Designing a minibinder against a DinB family protein

The target is a DinB family protein from Acidobacteriota, or possibly one domain of it. The binding site spans several helices and neighboring strands and loops.

Target sequence: MSFDAVTRESFLRRYRQGAALLRQAWNEVPAGARTWRPGEGKWSAHEVVIHCADSETYAAIRIRLLLGEAEPLVVGYDETAWAKRFDYHASDPELALHLVETARAHTAAMLDRLPEEAWGRMGRHTQSGPYGTDDWLRSYGEHLEIHAAQIRRNLAAWQNR

Starting 80-residue binder: EEEILKEMEEEMERLVDSGKSMEAQAFKNLYYRVMDALEHGDDEAAFDIVASEKDNAKFSKVLMKLLKKLLKVLIKRGKE

Modelled complex:
Amino acid sequence: MSFDAVTRESFLRRYRQGAALLRQAWNEVPAGARTWRPGEGKWSAHEVVIHCADSETYAAIRIRLLLGEAEPLVVGYDETAWAKRFDYHASDPELALHLVETARAHTAAMLDRLPEEAWGRMGRHTQSGPYGTDDWLRSYGEHLEIHAAQIRRNLAAWQNR
Amino acid sequence: EEEILKEMEEEMERLVDSGKSMEAQAFKNLYYRVMDALEHGDDEAAFDIVASEKDNAKFSKVLMKLLKKLLKVLIKRGKE
Repeated sequence: MSFDAVTRESFLRRYRQGAALLRQAWNEVPAGARTWRPGEGKWSAHEVVIHCADSETYAAIRIRLLLGEAEPLVVGYDETAWAKRFDYHASDPELALHLVETARAHTAAMLDRLPEEAWGRMGRHTQSGPYGTDDWLRSYGEHLEIHAAQIRRNLAAWQNR
Repeated sequence: EEEILKEMEEEMERLVDSGKSMEAQAFKNLYYRVMDALEHGDDEAAFDIVASEKDNAKFSKVLMKLLKKLLKVLIKRGKE
């Protein structure tokens, strides 16, 4: 599926703005609430921020594969396993936020140079089948908004515990 | 249809909160592929996408229920 130009521009703007939204939500969380998990199997605000950094690193690779490879293949990963195996609470949230900000700025600059016909390229995802540049853009254009909202729900739950 | 969208969005939030955003992303991509097929008048492709994923995909119980609802809608649409 190909987005029209208005829809694509909307997601590109959201992609550019998402890092600031994530940082704003993080800054709202008091130190005592940052590692609190709102329930069984759920992530703390801290874990969400670290996830966003690892996810953004992967996002940067995925879009380059879709644009640059003859037969793009996007490999899925186990988010829950990564959070545990790499002990996300041990990772530095400020370094993670800086990574997200820098990685998005670098990728967005490349996206701004793309001709119109570059959008609509298709590859495959190991878990979902057909996967193209518009799927990537929808997913990552929304991603940090979703996680900023998650952090705010965590804070509200902590305040009402 | 409207009910399906609401239930889908609620389950997406639950999946995100549980660290399963890739499952949520996979379902959303499936949904948009179905909607694109319908928008281009290819009801058979839309049906085939849903029917294929019902047999092969491993989604949450709520998402599998939504797939079955979507399949029923597509079958009814095909009958006119």

All structures and outcomes here are model predictions, and experiments might show otherwise. Each trial mutates the reference, meaning the best binder so far, which is initially the starting design.

Trial 1. Binder D17, in helix 1, rests against target K42 and forms a salt bridge with R153. What consequence does D17L have for binding? Prediction: binding becomes much weaker. No reliable pose emerges, probably because leucine cannot pair with this positively charged patch.

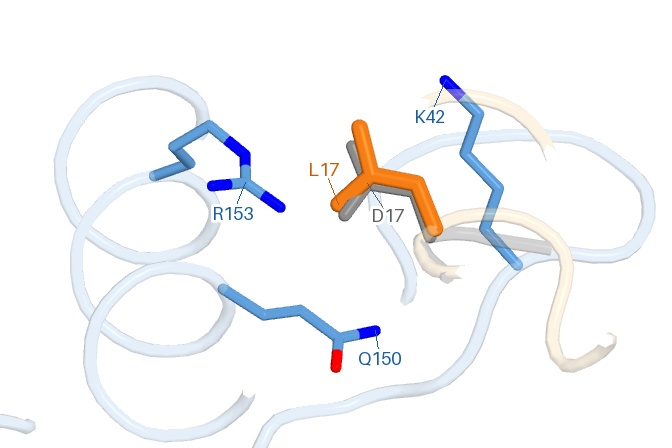
D17L overlaid on the reference pose near target K42, Q150 and R153, with the old side chain gray, the new one orange and target residues blue. Here and below, any dashes link polar atoms that lie close in one sampled model; a bond that most other predictions lack is treated as absent in the text.

Trial 2. Binder A26, in helix 2, only grazes target S128. Would A26L hurt the binder's grip? Prediction: no, it would improve it. Leucine reaches target H125, Q127 and S128, apparently filling space that alanine leaves empty. A26L joins the reference.

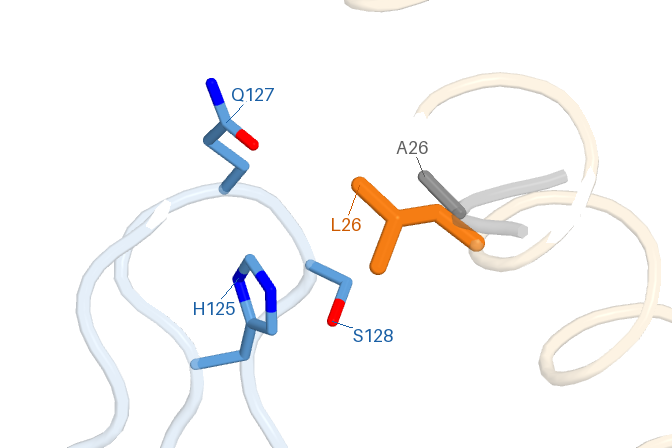
A26L beside target H125, Q127 and S128.

Trial 3. Binder D17 still pairs with target R153. Can D17P be regarded as beneficial for engaging the target? Prediction: no, it is highly detrimental. Again there is no trustworthy pose. Proline may distort helix 1, but the lost negative charge could explain both substitutions at this position.

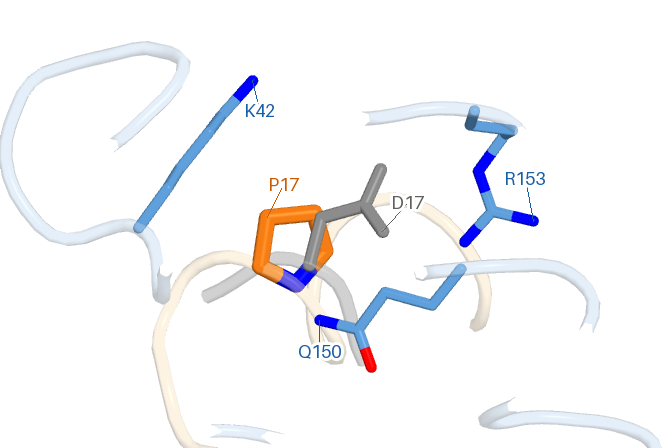
D17P overlaid on the reference pose near target K42, Q150 and R153.

Trial 4. Binder E53, in helix 3, makes only glancing contact with target S128. What does E53H do to binding? Prediction: binding is essentially unchanged. Histidine hydrogen-bonds to the S128 backbone, but this brings no evident benefit, and the reference stands.

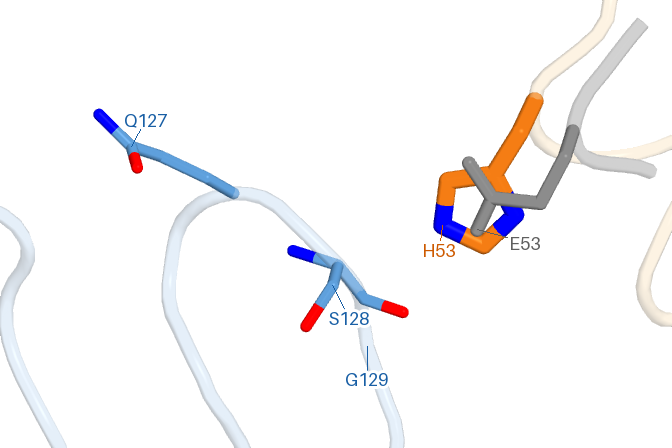
E53H beside target Q127, S128 and G129.

Trial 5. Binder G19, in the loop between helices 1 and 2, hydrogen-bonds through its backbone to target T80. Would G19L loosen the binder's hold? Prediction: yes, severely. The model finds no convincing pose. The turn may need backbone angles that favor glycine, or may lack room for leucine.

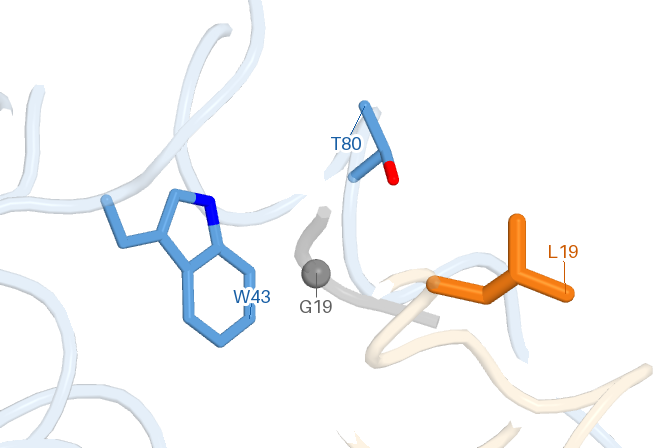
G19L overlaid on the reference pose near target W43 and T80.

Trial 6. Binder H40, in helix 2, lies against target M1. Is H40K beneficial? Prediction: no, it is inconsequential. Lysine merely brushes target S2, and binder R33 leaves target P130, suggesting that these contacts contribute little.

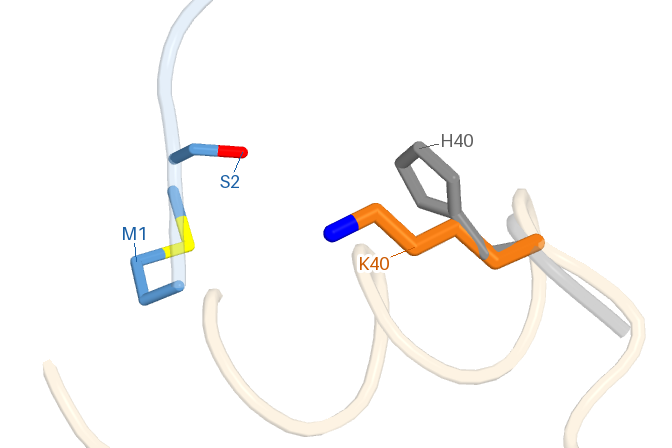
H40K near target M1 and S2.

Trial 7. Binder V16, in helix 1, nestles against target I146 and Q150 and makes a backbone hydrogen bond to Q150, while binder H40 touches target M1. What consequence does V16A/H40K have? Prediction: binding becomes weaker. A16 keeps the hydrogen bond but loses the packing, K40 has no lasting contact, and several contacts shift elsewhere. Since H40K alone is neutral, the missing valine methyl groups are the likely cause.

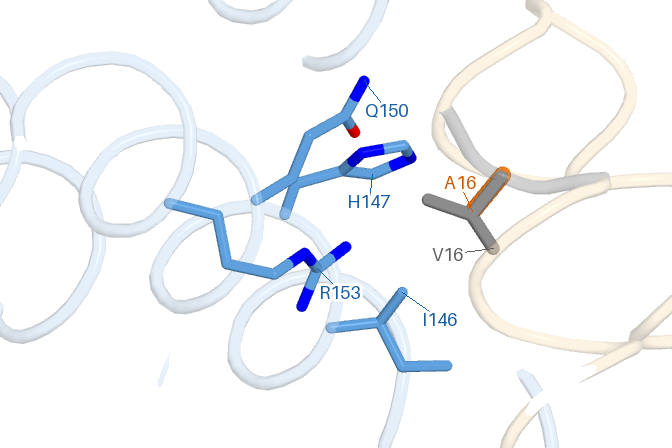
V16A near target I146, H147, Q150 and R153.

Trial 8. Binder K28, in helix 2, forms a salt bridge with target E142. Would K28A hurt the grip? Prediction: no, binding should hold steady. Alanine makes no persistent contact, and binder R33 again leaves target P130. The bridge seems dispensable, perhaps because water competes well for both charges.

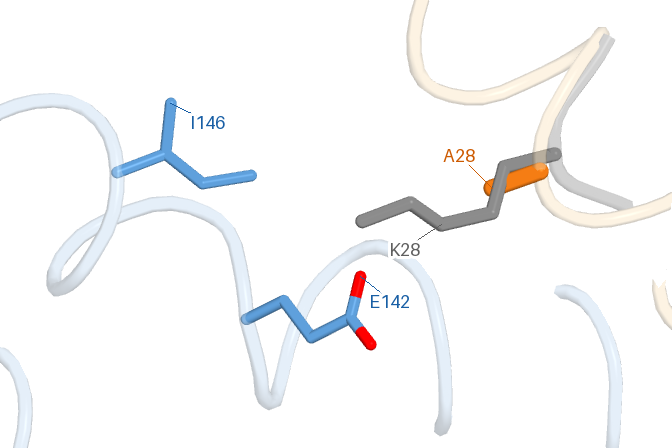
K28A near target E142 and I146.

Trial 9. Binder V16 sits against target I146 and Q150. Can V16S be regarded as beneficial? Prediction: no, it is detrimental. No dependable pose is found. Like alanine, serine probably lacks the nonpolar bulk to cover this patch.

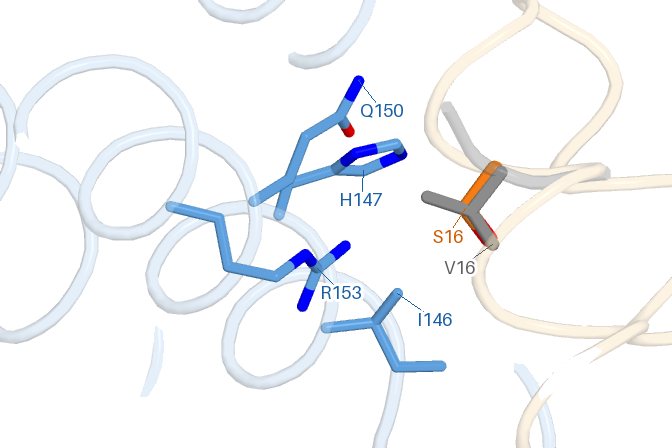
V16S near target I146, H147, Q150 and R153.

Trial 10. Binder D36, in helix 2, leans on target M1. How does D36V affect binding? Prediction: it stays about the same. Valine hardly reaches M1, and binder L26 loses touch with target Q127. As with H40K, the target's N-terminus appears to matter little.

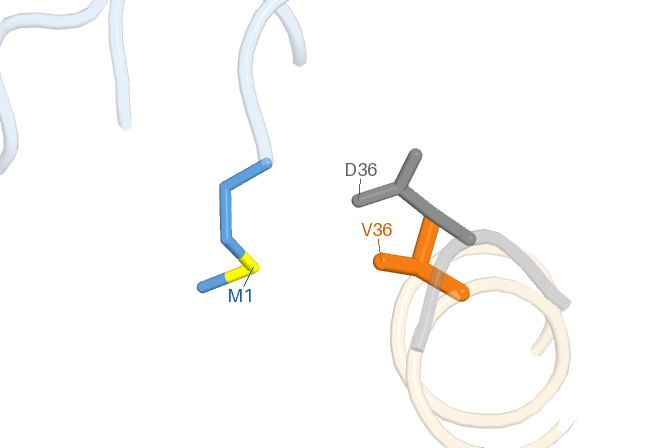
D36V beside target M1.

Trial 11. Binder S18, in helix 1, skims target G41 and T80. Binder M22, in helix 2, packs against target Y77 and E79 and makes a backbone hydrogen bond to E79. Would S18E/M22E weaken the binder's hold? Prediction: no, it would improve it greatly. E18 remains marginal, whereas E22 keeps the backbone bond and adds a salt bridge to target R62 and a hydrogen bond to H125. These contacts point to E22, although this trial cannot separate the mutations. Both join the reference.

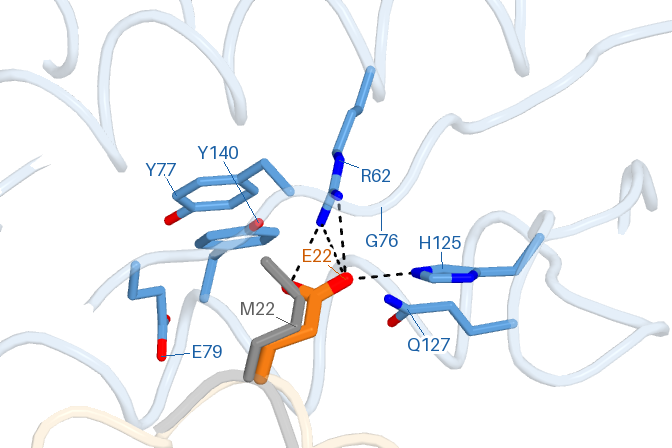
M22E among target R62, Y77, E79 and H125.

Trial 12. Binder E22 now engages target R62, H125 and E79. Is the reversion E22M, with E18 retained, beneficial? Prediction: no, it is strongly detrimental. Methionine packs against target G76, Y77 and E79 but gives up the bonds to R62 and H125, and binder L26 loses target Y131. This isolates E22 as a major contributor, probably because its carboxylate satisfies polar partners that methionine cannot.

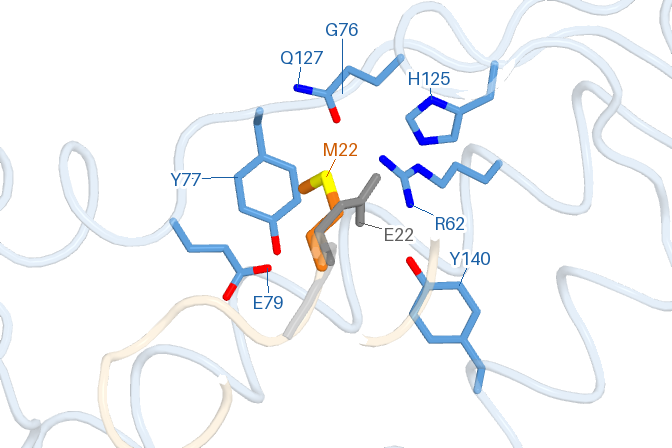
E22M among target R62, G76, Y77, E79 and H125.

Trial 13. Binder Y32, in helix 2, lies along target R138. What consequence does Y32L have? Prediction: none to speak of; binding is unchanged. Leucine also packs against R138, so the aromatic ring seems unnecessary. A new hydrogen bond from binder N56 to the target Q127 backbone brings no net gain, and Y32 stays.

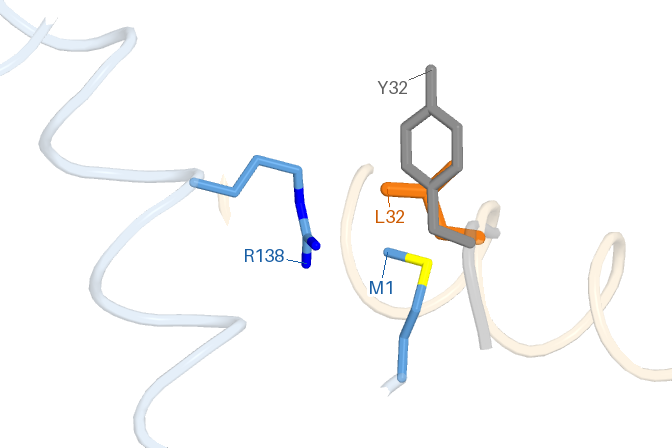
Y32L near target M1 and R138.

Trial 14. Binder E53 remains at the fringe of target S128. Would E53Q hurt the grip? Prediction: no, it would improve it. Glutamine hydrogen-bonds to the S128 backbone, while binder N29 and N56 gain bonds to the backbones of target D135 and Q127, respectively. Histidine also bonds to S128, on an earlier reference and without benefit, so that contact alone does not explain the gain. The flexible amide may fit its surroundings better. E53Q joins the reference.

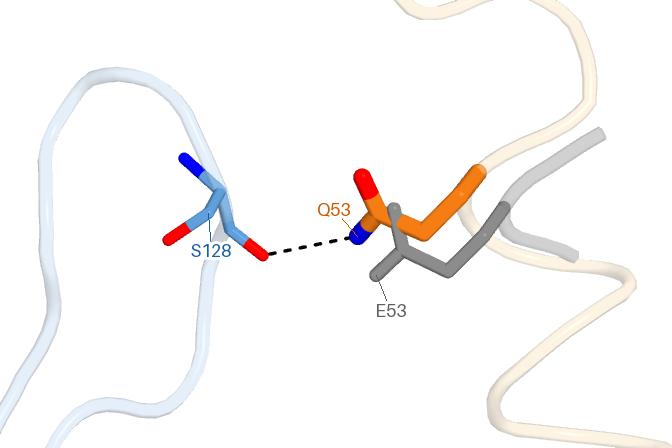
E53Q beside target S128.

Trial 15. Binder N29, in helix 2, hydrogen-bonds to target R138, S139 and the D135 backbone. Binder K58, in a loop, touches target Q127. Can N29Y/K58Y be regarded as beneficial? Prediction: no, it is detrimental. Y58 still touches Q127. Y29 packs against target M1, D135 and R138 and hydrogen-bonds to D135, but loses the bonds to R138 and S139. Binder R33 also loses its salt bridge to target D135, and binder E22 sits close to the like-charged target E79. A bulky ring may disrupt the polar network, though neither mutation is tested alone.

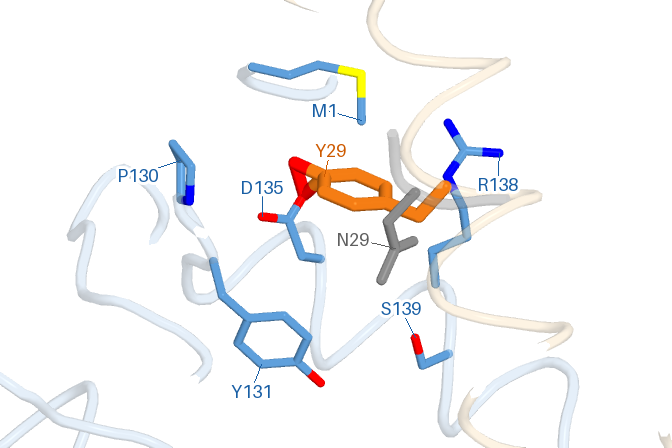
N29Y near target M1, D135, R138 and S139.

Trial 16. Binder V16 packs against target I146 and Q150, while binder E18 lightly touches target G41, K42 and T80. What does V16Q/E18M do to binding? Prediction: binding becomes weaker. Q16 keeps the I146 contact and the backbone bond but no longer packs against Q150, and M18 settles on G41. Binder S21 trades its side-chain bonds to target H51 and E79 for one to H147. Losing valine would fit the earlier results, but E18M may share the blame.

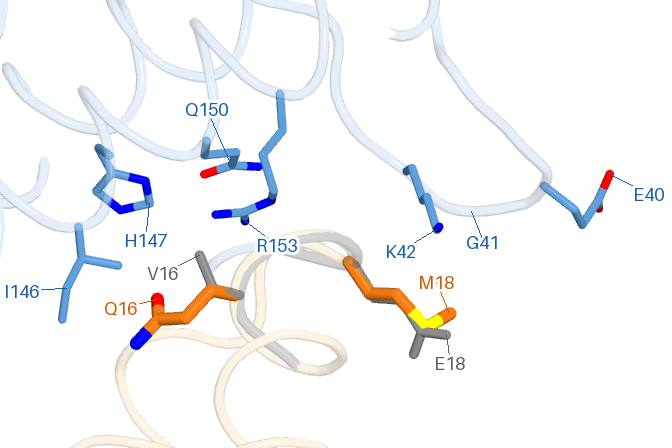
V16Q/E18M near target G41, K42, I146 and Q150.

The best design overall comes from trial 14 and carries S18E/M22E/A26L/E53Q. It is predicted to bind far better than the starting design, with a confidently modelled interface.

Final sequence: EEEILKEMEEEMERLVDEGKSEEAQLFKNLYYRVMDALEHGDDEAAFDIVASQKDNAKFSKVLMKLLKKLLKVLIKRGKE

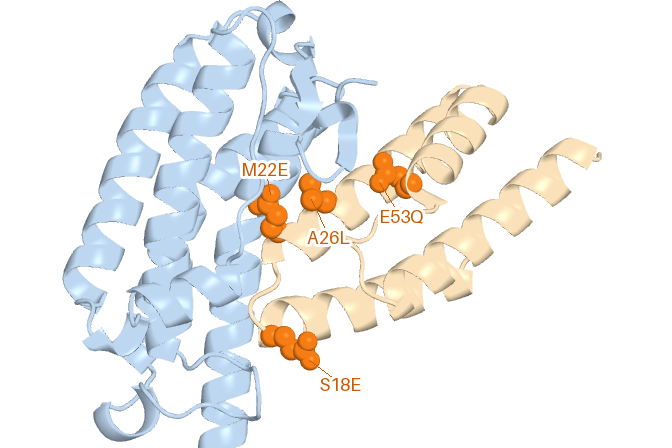
The final complex, with the target pale blue, the binder pale orange and side chains that differ from the start as orange spheres.

The predictions favor a binder anchored by helix 1 and the start of helix 2. They call for glutamate at binder position 22, facing target R62 and H125, and aspartate at 17, facing target K42 and R153. Position 16 prefers valine's compact nonpolar side chain against target I146 and Q150, and the turn prefers glycine at 19. Leucine at 26 supplies packing against target H125, S128 and Y131, while glutamine at 53 suits the S128 backbone. Asparagine at 29 is worth keeping near target D135, R138 and S139, though that evidence comes from a double mutant.

Binder positions 28, 32, 36 and 40 each tolerate the substitution tried, with no predicted gain. The changes to avoid are removing the acid at 17 or 22, placing a smaller or polar residue at 16, and putting bulk at 19.